# A minibinder against an Acinetobacter N-acetyltransferase

The binder covers a patch of an Acinetobacter N-acetyltransferase made of a strand, a glycine-rich loop and parts of two helices. It is a helical minibinder of 67 residues that meets this surface mainly through its second helix.

Target sequence: MKEKSMEVQHYENDQRGAFIIPENGERLGELTYVWQGEDKFAIDHTWVSPAARGRGVARELLDAAVAYAREKQVKIIPVCSYVATMFQREKSFADVAV

Starting binder: KVLSPDELREFRRYIRDFVRDFRRLRRAGDDVGARRLRNELFLVAEEFGLTDREGMAHLRAWVDENQ

All structures and effects here come from computation rather than experiment. Each variant swaps binder residues in the best design so far and is compared with that design.

## The middle of the second helix

Leu37 grazes target Ser81, Glu40 hydrogen-bonds to it, and Leu43 sits among target Thr46, Val48, Ala58 and Tyr82. With Leu37Thr, Glu40Trp and Leu43Tyr, does the binder hold on any differently?

Result: Yes, its predicted hold is far weaker, and no reliable pose emerges. Two large rings may overcrowd the interface.

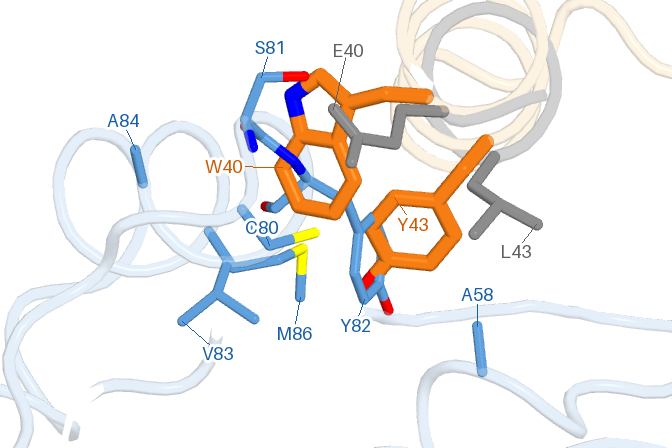
Glu40Trp and Leu43Tyr on the earlier pose near target Ala58, Cys80, Ser81 and Tyr82, with old side chains gray, new ones orange and target residues blue. Each close-up shows one of several predicted models, with close polar atoms joined by dashes; some don't hold up in repeat predictions, and the text doesn't count them.

Val2 has no lasting target contact, while Leu43 fills the pocket beside target Val48. Is Val2Ile with Leu43Asn an upgrade or a downgrade?

Result: A predicted downgrade. Asn43 hydrogen-bonds to the backbone of target Thr46, but Arg36 loses its hydrogen bond to target His45 and Glu47 its salt bridge to target Arg89, perhaps outweighing that gain.

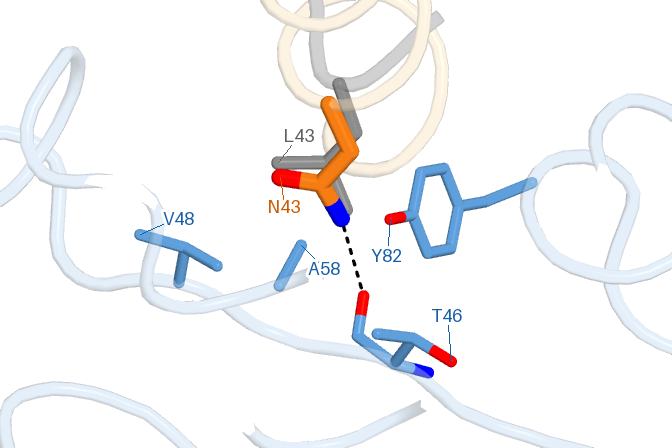
Leu43Asn among target Thr46, Val48, Ala58 and Tyr82.

Arg36 bonds to and lies against target His45, and Leu43 occupies the pocket. Is Arg36Lys with Leu43Met a gain or a loss?

Result: Seemingly a wash in the modelling, so the starting design stays. Lys36 touches target His45 without the hydrogen bond, and Met43 also reaches target Trp47. Both swaps largely preserve the chemistry, which may explain the tie.

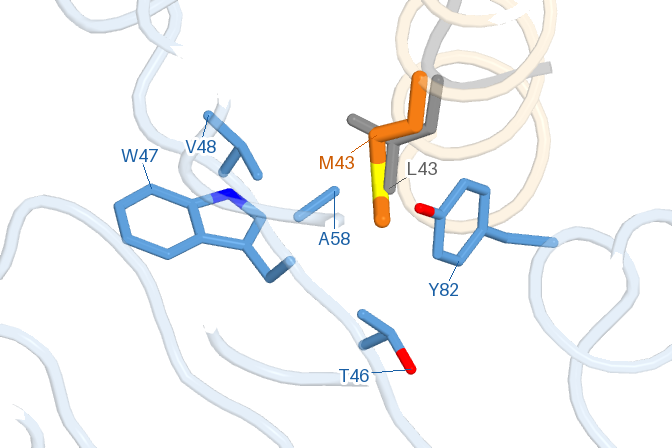
Leu43Met among target Thr46, Trp47, Val48, Ala58 and Tyr82.

## The target's strand and the helix around its Ser81

Tyr14 hydrogen-bonds to target Ser81, and Arg36 to target His45. Is Tyr14Leu with Arg36Gln expected to enhance or reduce affinity?

Result: Expected to reduce it greatly. Gln36 bonds to the backbone of target Asp44, but Leu14 only brushes target Thr85. Losing the tyrosine's ring and hydroxyl is a plausible cost.

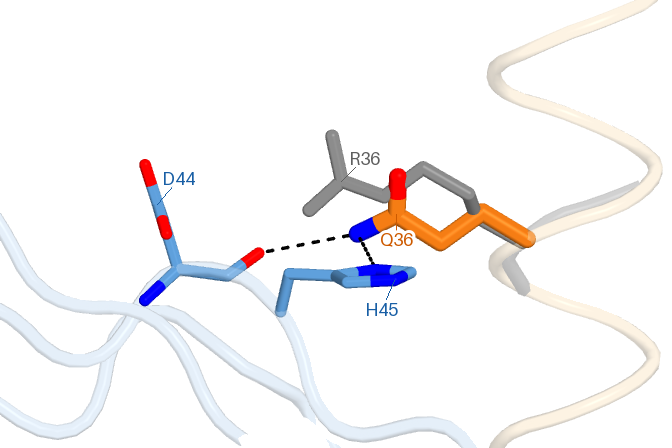
Arg36Gln beside target Asp44 and His45.

Arg36 meets target His45, while Glu40 rests on target Cys80 and bonds to both backbone and side chain of target Ser81. Do Arg36Tyr and Glu40Thr change the binder's hold?

Result: Yes, the modelled hold is much poorer, with no dependable placement. Threonine is probably too short to reproduce the glutamate's bonds.

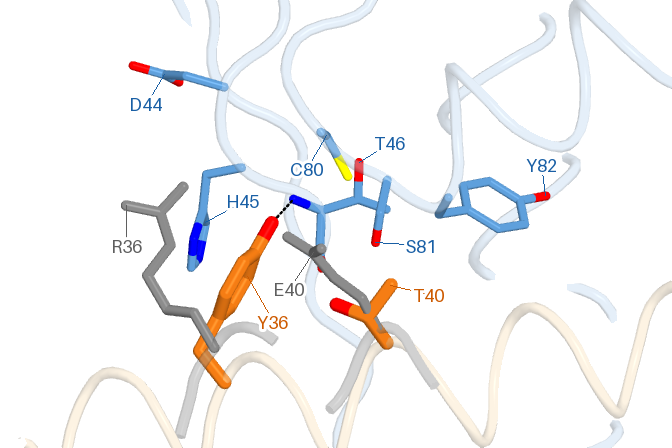
Glu40Thr and Arg36Tyr near target His45, Cys80 and Ser81.

Leu43 fills the pocket, and Glu47 touches target Met86 and pairs with target Arg89. Should Leu43Val with Glu47Asp count as an upgrade or a downgrade?

Result: A large predicted downgrade. Asp47 keeps the salt bridge but loses a backbone hydrogen bond to target Arg89, and Val43 no longer reaches target Thr46 or Ala58. The shorter side chains likely leave gaps.

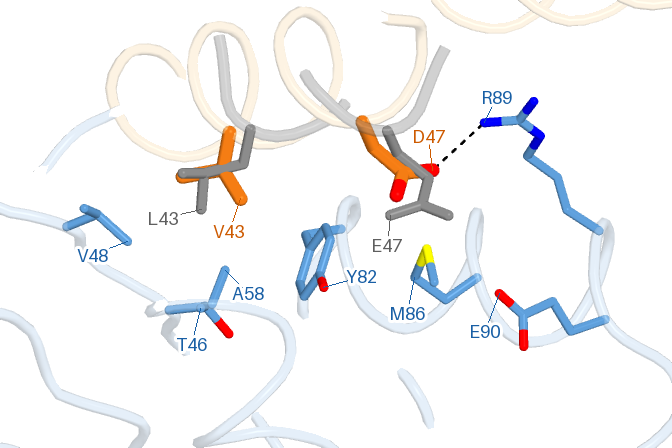
Leu43Val and Glu47Asp near target Val48, Tyr82, Met86 and Arg89.

Asn39 skims target Trp47 and Arg53, and Val44 nestles against target Tyr82 and Thr85. Is Asn39Gln with Val44Ala a gain or a loss?

Result: A heavy computed loss, leaving the binder's position uncertain. Alanine may offer too little surface to the target helix.

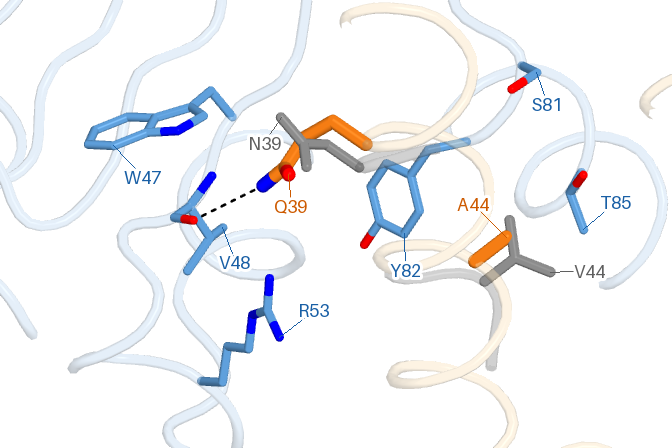
Val44Ala and Asn39Gln near target Trp47, Arg53, Tyr82 and Thr85.

Arg36 bonds to target His45, and Glu47 to target Arg89. Should we expect Arg36Phe with Glu47Phe to raise or lower affinity?

Result: Expected to lower it sharply, with no trustworthy pose. Phenylalanine cannot replace either polar link, which probably matters.

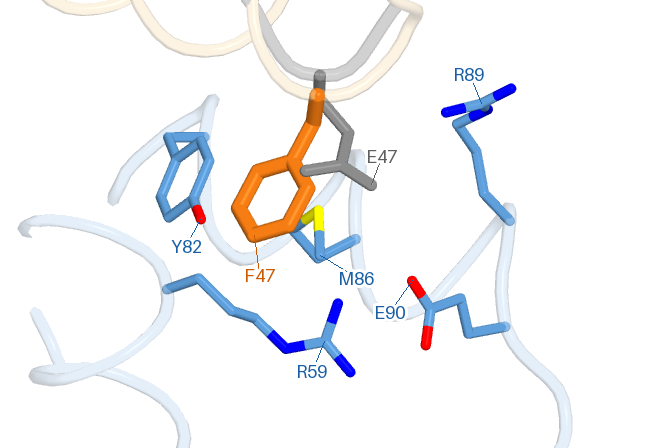
Glu47Phe on the earlier pose near target Arg59, Tyr82, Met86 and Arg89.

Glu7 pairs with target Arg89, Leu37 grazes target Ser81, and Glu40 bonds to that serine. Do Glu7Lys, Leu37Ile and Glu40Asp alter the hold?

Result: Yes, the predicted hold drops steeply, and the pose is unresolved. Lys7 may repel the arginine, and Asp40 may fall short of the serine.

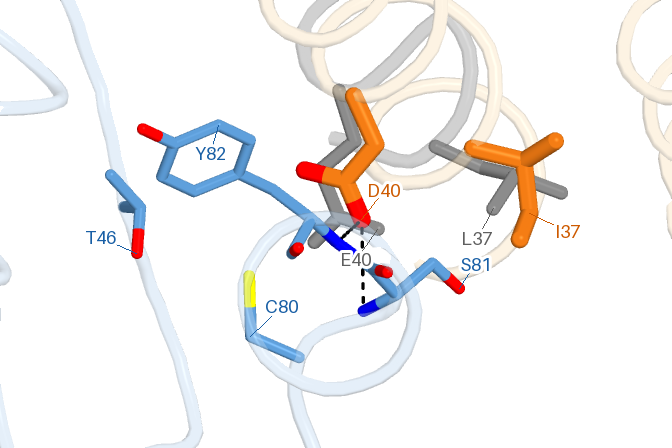
Glu40Asp and Leu37Ile near target Thr46, Cys80, Ser81 and Tyr82.

Tyr14 leans on target Ser81, and Glu47 meets target Met86 and Arg89. Is Tyr14Trp with Glu47Asp a step up or down?

Result: A long step down in the prediction, without a convincing complex. The bulkier ring, the shorter acid or both may fit poorly.

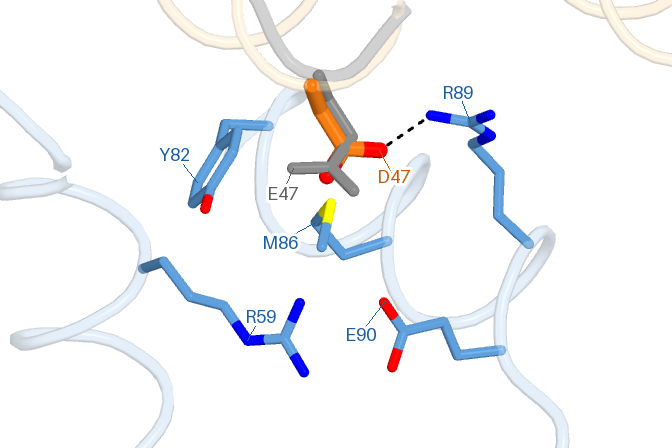
Glu47Asp near target Arg59, Tyr82, Met86 and Arg89.

## The pocket, the glycine-rich loop and the binder's third helix

Phe42 lies against target Arg53, Leu43 is in the pocket, and Thr51 has no regular target partner. Are Phe42Tyr, Leu43Asn and Thr51Ser a gain or a loss?

Result: A predicted gain, and all three carry forward. Tyr42 keeps the arginine contact, Asn43 bonds to the backbone of target Thr46, and Glu46 adds bonds to the backbone of target Gly55 and Gly56. Backbone NH groups in such loops suit a carboxylate, which may help. Since Leu43Asn fares worse alongside Val2Ile, its value seems to depend on context.

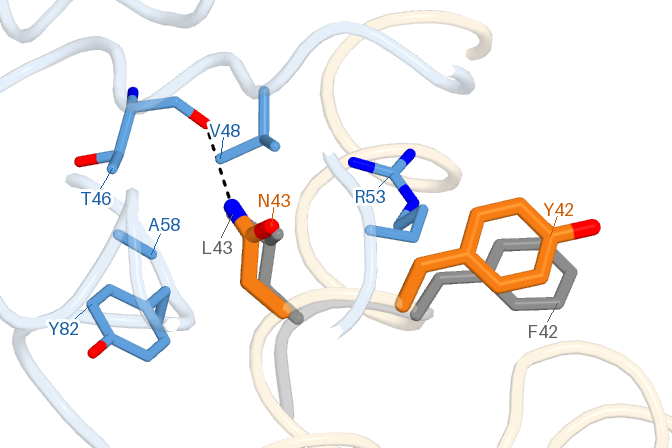
Leu43Asn and Phe42Tyr among target Thr46, Val48, Arg53, Ala58 and Tyr82.

Met56 and Asp64, on the binder's third helix, make no persistent target contact. Is Met56Glu with Asp64Ala expected to enhance or reduce affinity?

Result: Expected to enhance it, and both swaps are kept. Neither new residue engages the target, so contacts do not explain the gain.

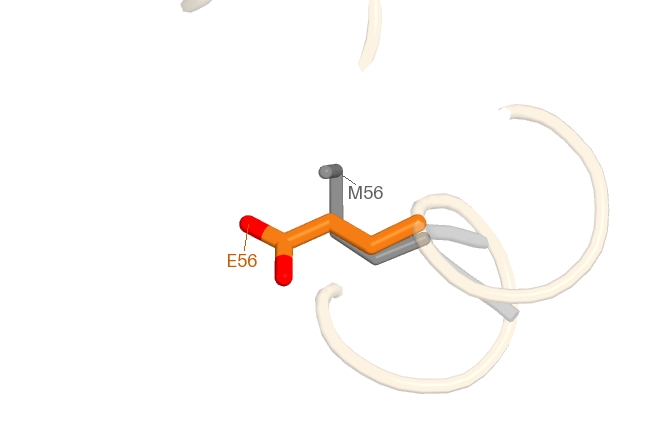
Met56Glu, with no target residue close enough to draw.

Asn43 now bonds to target Arg53 as well as the Thr46 backbone, and Val44 touches target Tyr82 and Thr85. With Asn43Leu and Val44Glu, does the binder hold on differently?

Result: Yes, it is predicted to lose some hold. Leu43 fills the pocket without hydrogen bonds, while Glu44 pairs with target Arg89 but leaves target Tyr82. The new salt bridge apparently cannot repay these losses.

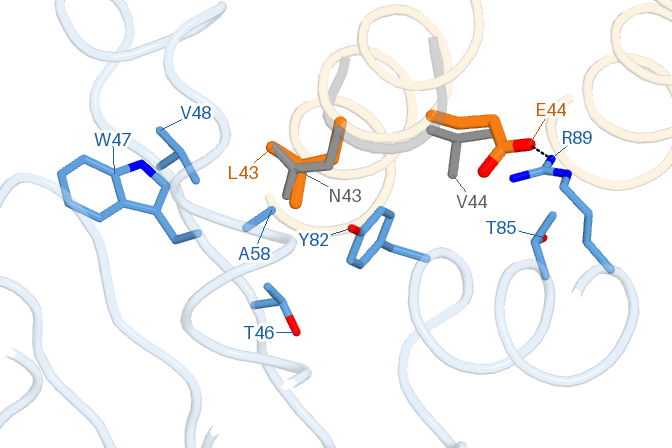
Asn43Leu and Val44Glu near target Thr46, Tyr82, Thr85 and Arg89.

Leu37 just reaches target Ser81, and Asn43 bonds within the pocket. Is Leu37Phe with Asn43Leu an upgrade or a downgrade?

Result: A large computed downgrade. Phe37 settles against the serine, but the Asn43 bonds disappear, as do links from Asn39, Glu46 and Glu47 to target Val48, Arg55 and Arg59, respectively. Together the swaps may shift the helix away from its polar partners.

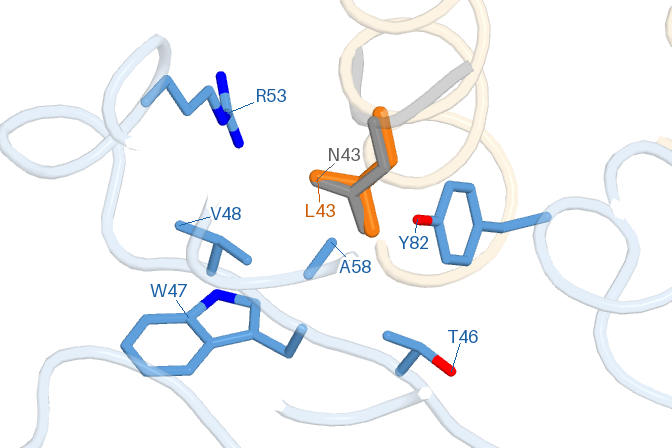
Asn43Leu near target Thr46, Val48, Arg53 and Tyr82.

## Along the second helix and its flanks

Tyr14 bonds to target Ser81, Asn39 to the backbone of target Val48, and Glu47 to target Arg59 and Tyr82. Are Tyr14Gln, Asn39Leu and Glu47Gln a gain or a loss?

Result: A major predicted loss, with no clear binding arrangement. Removing a ring, a hydrogen-bonding amide and a charge together probably weakens several anchors.

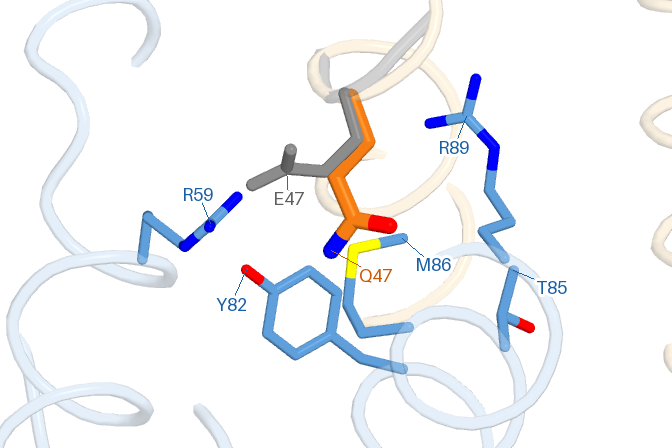
Glu47Gln on the earlier pose near target Arg59, Tyr82, Met86 and Arg89.

Tyr14 rests on target Ser81, and Phe48 on target Arg89. Is Tyr14Lys with Phe48Ser expected to raise or lower affinity?

Result: Expected to lower it greatly, and the binder cannot be placed reliably. The two rings may supply packing that lysine and serine cannot.

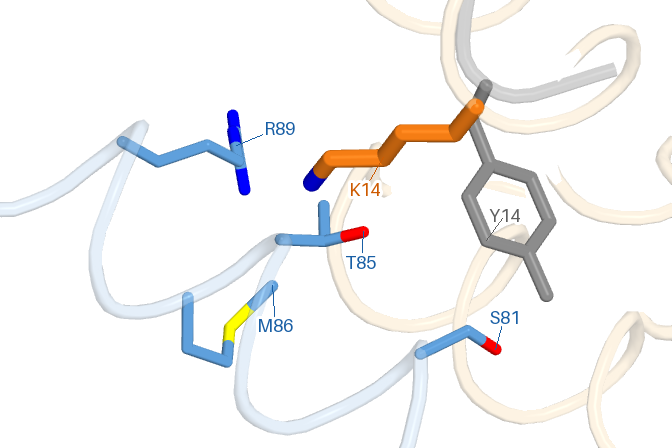
Tyr14Lys on the earlier pose near target Ser81, Thr85, Met86 and Arg89.

Arg35 and Leu41 lie on the second helix without consistently touching the target. Do Arg35Glu and Leu41Phe change the hold?

Result: Yes, the binder is predicted to hold on better, and both swaps carry forward. Neither gains a lasting contact, and Asn43 and Asp52 each lose an interaction with target Arg53, so the contacts leave this improvement unexplained.

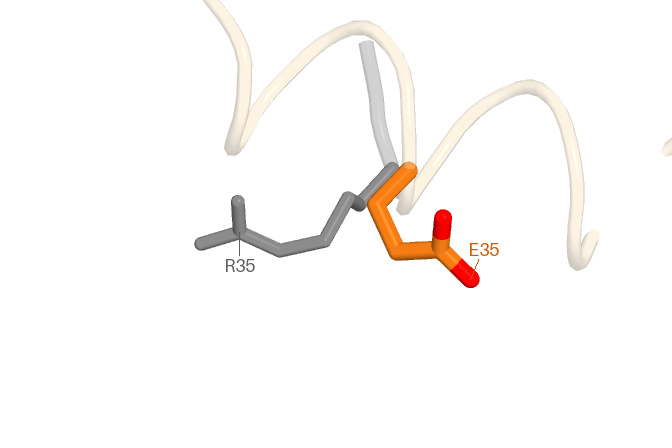
Arg35Glu, with no target residue near enough to show.

Glu40 bonds to target Ser81, and Glu47 pairs with target Arg59. Is Glu40Lys with Glu47Lys an upgrade or a downgrade?

Result: A severe predicted downgrade, with no credible pose. Lysine's side chain cannot accept the glutamates' hydrogen bonds, and Lys47 likely repels nearby target arginines.

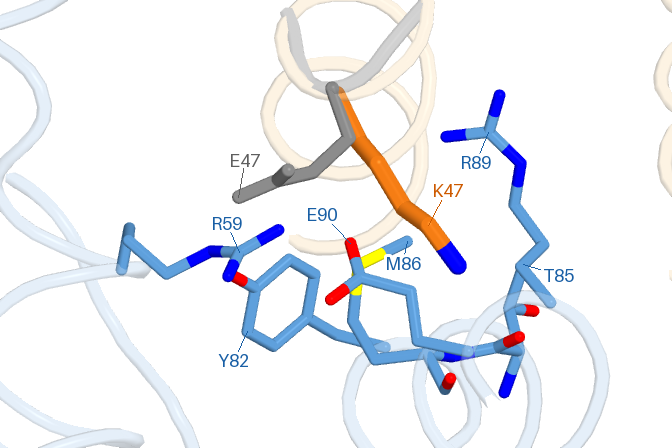
Glu47Lys on the earlier pose near target Arg59, Tyr82, Arg89 and Glu90.

## The whole interface

The best design carries Arg35Glu, Leu41Phe, Phe42Tyr, Leu43Asn, Thr51Ser, Met56Glu and Asp64Ala. It is predicted to be far better than the start, with a confidently modelled interface.

Final binder: KVLSPDELREFRRYIRDFVRDFRRLRRAGDDVGAERLRNEFYNVAEEFGLSDREGEAHLRAWVAENQ

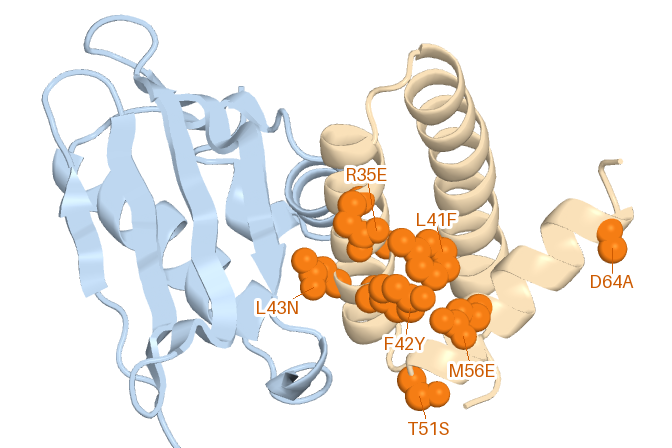
The final complex, with the target pale blue, the binder pale orange and the changed side chains as orange spheres.

What does this target want from a binder? The predictions favor a helix presenting glutamates: Glu40 to target Ser81, Glu46 to the backbone of the glycine-rich loop, and Glu47 to target Arg59 and Tyr82. Asn39 and Asn43 bond to the target strand's backbone, although in the starting context leucine or methionine also serves at position 43. Val44 supplies compact nonpolar packing, while the rings of Tyr14, Tyr42 and Phe48 cover target Ser81, Arg53 and Arg89. Binder Asp52 and Glu10 pair with those two arginines.

The predictions disfavor variants that shorten, neutralize or reverse the acids at 40 and 47, replace Tyr14 or Val44, or put valine or tyrosine at 43. These swaps all come in combinations, so the lessons for single positions remain inferences. Positions outside the contact surface also deserve attention, since changes there alone improve the predicted binding.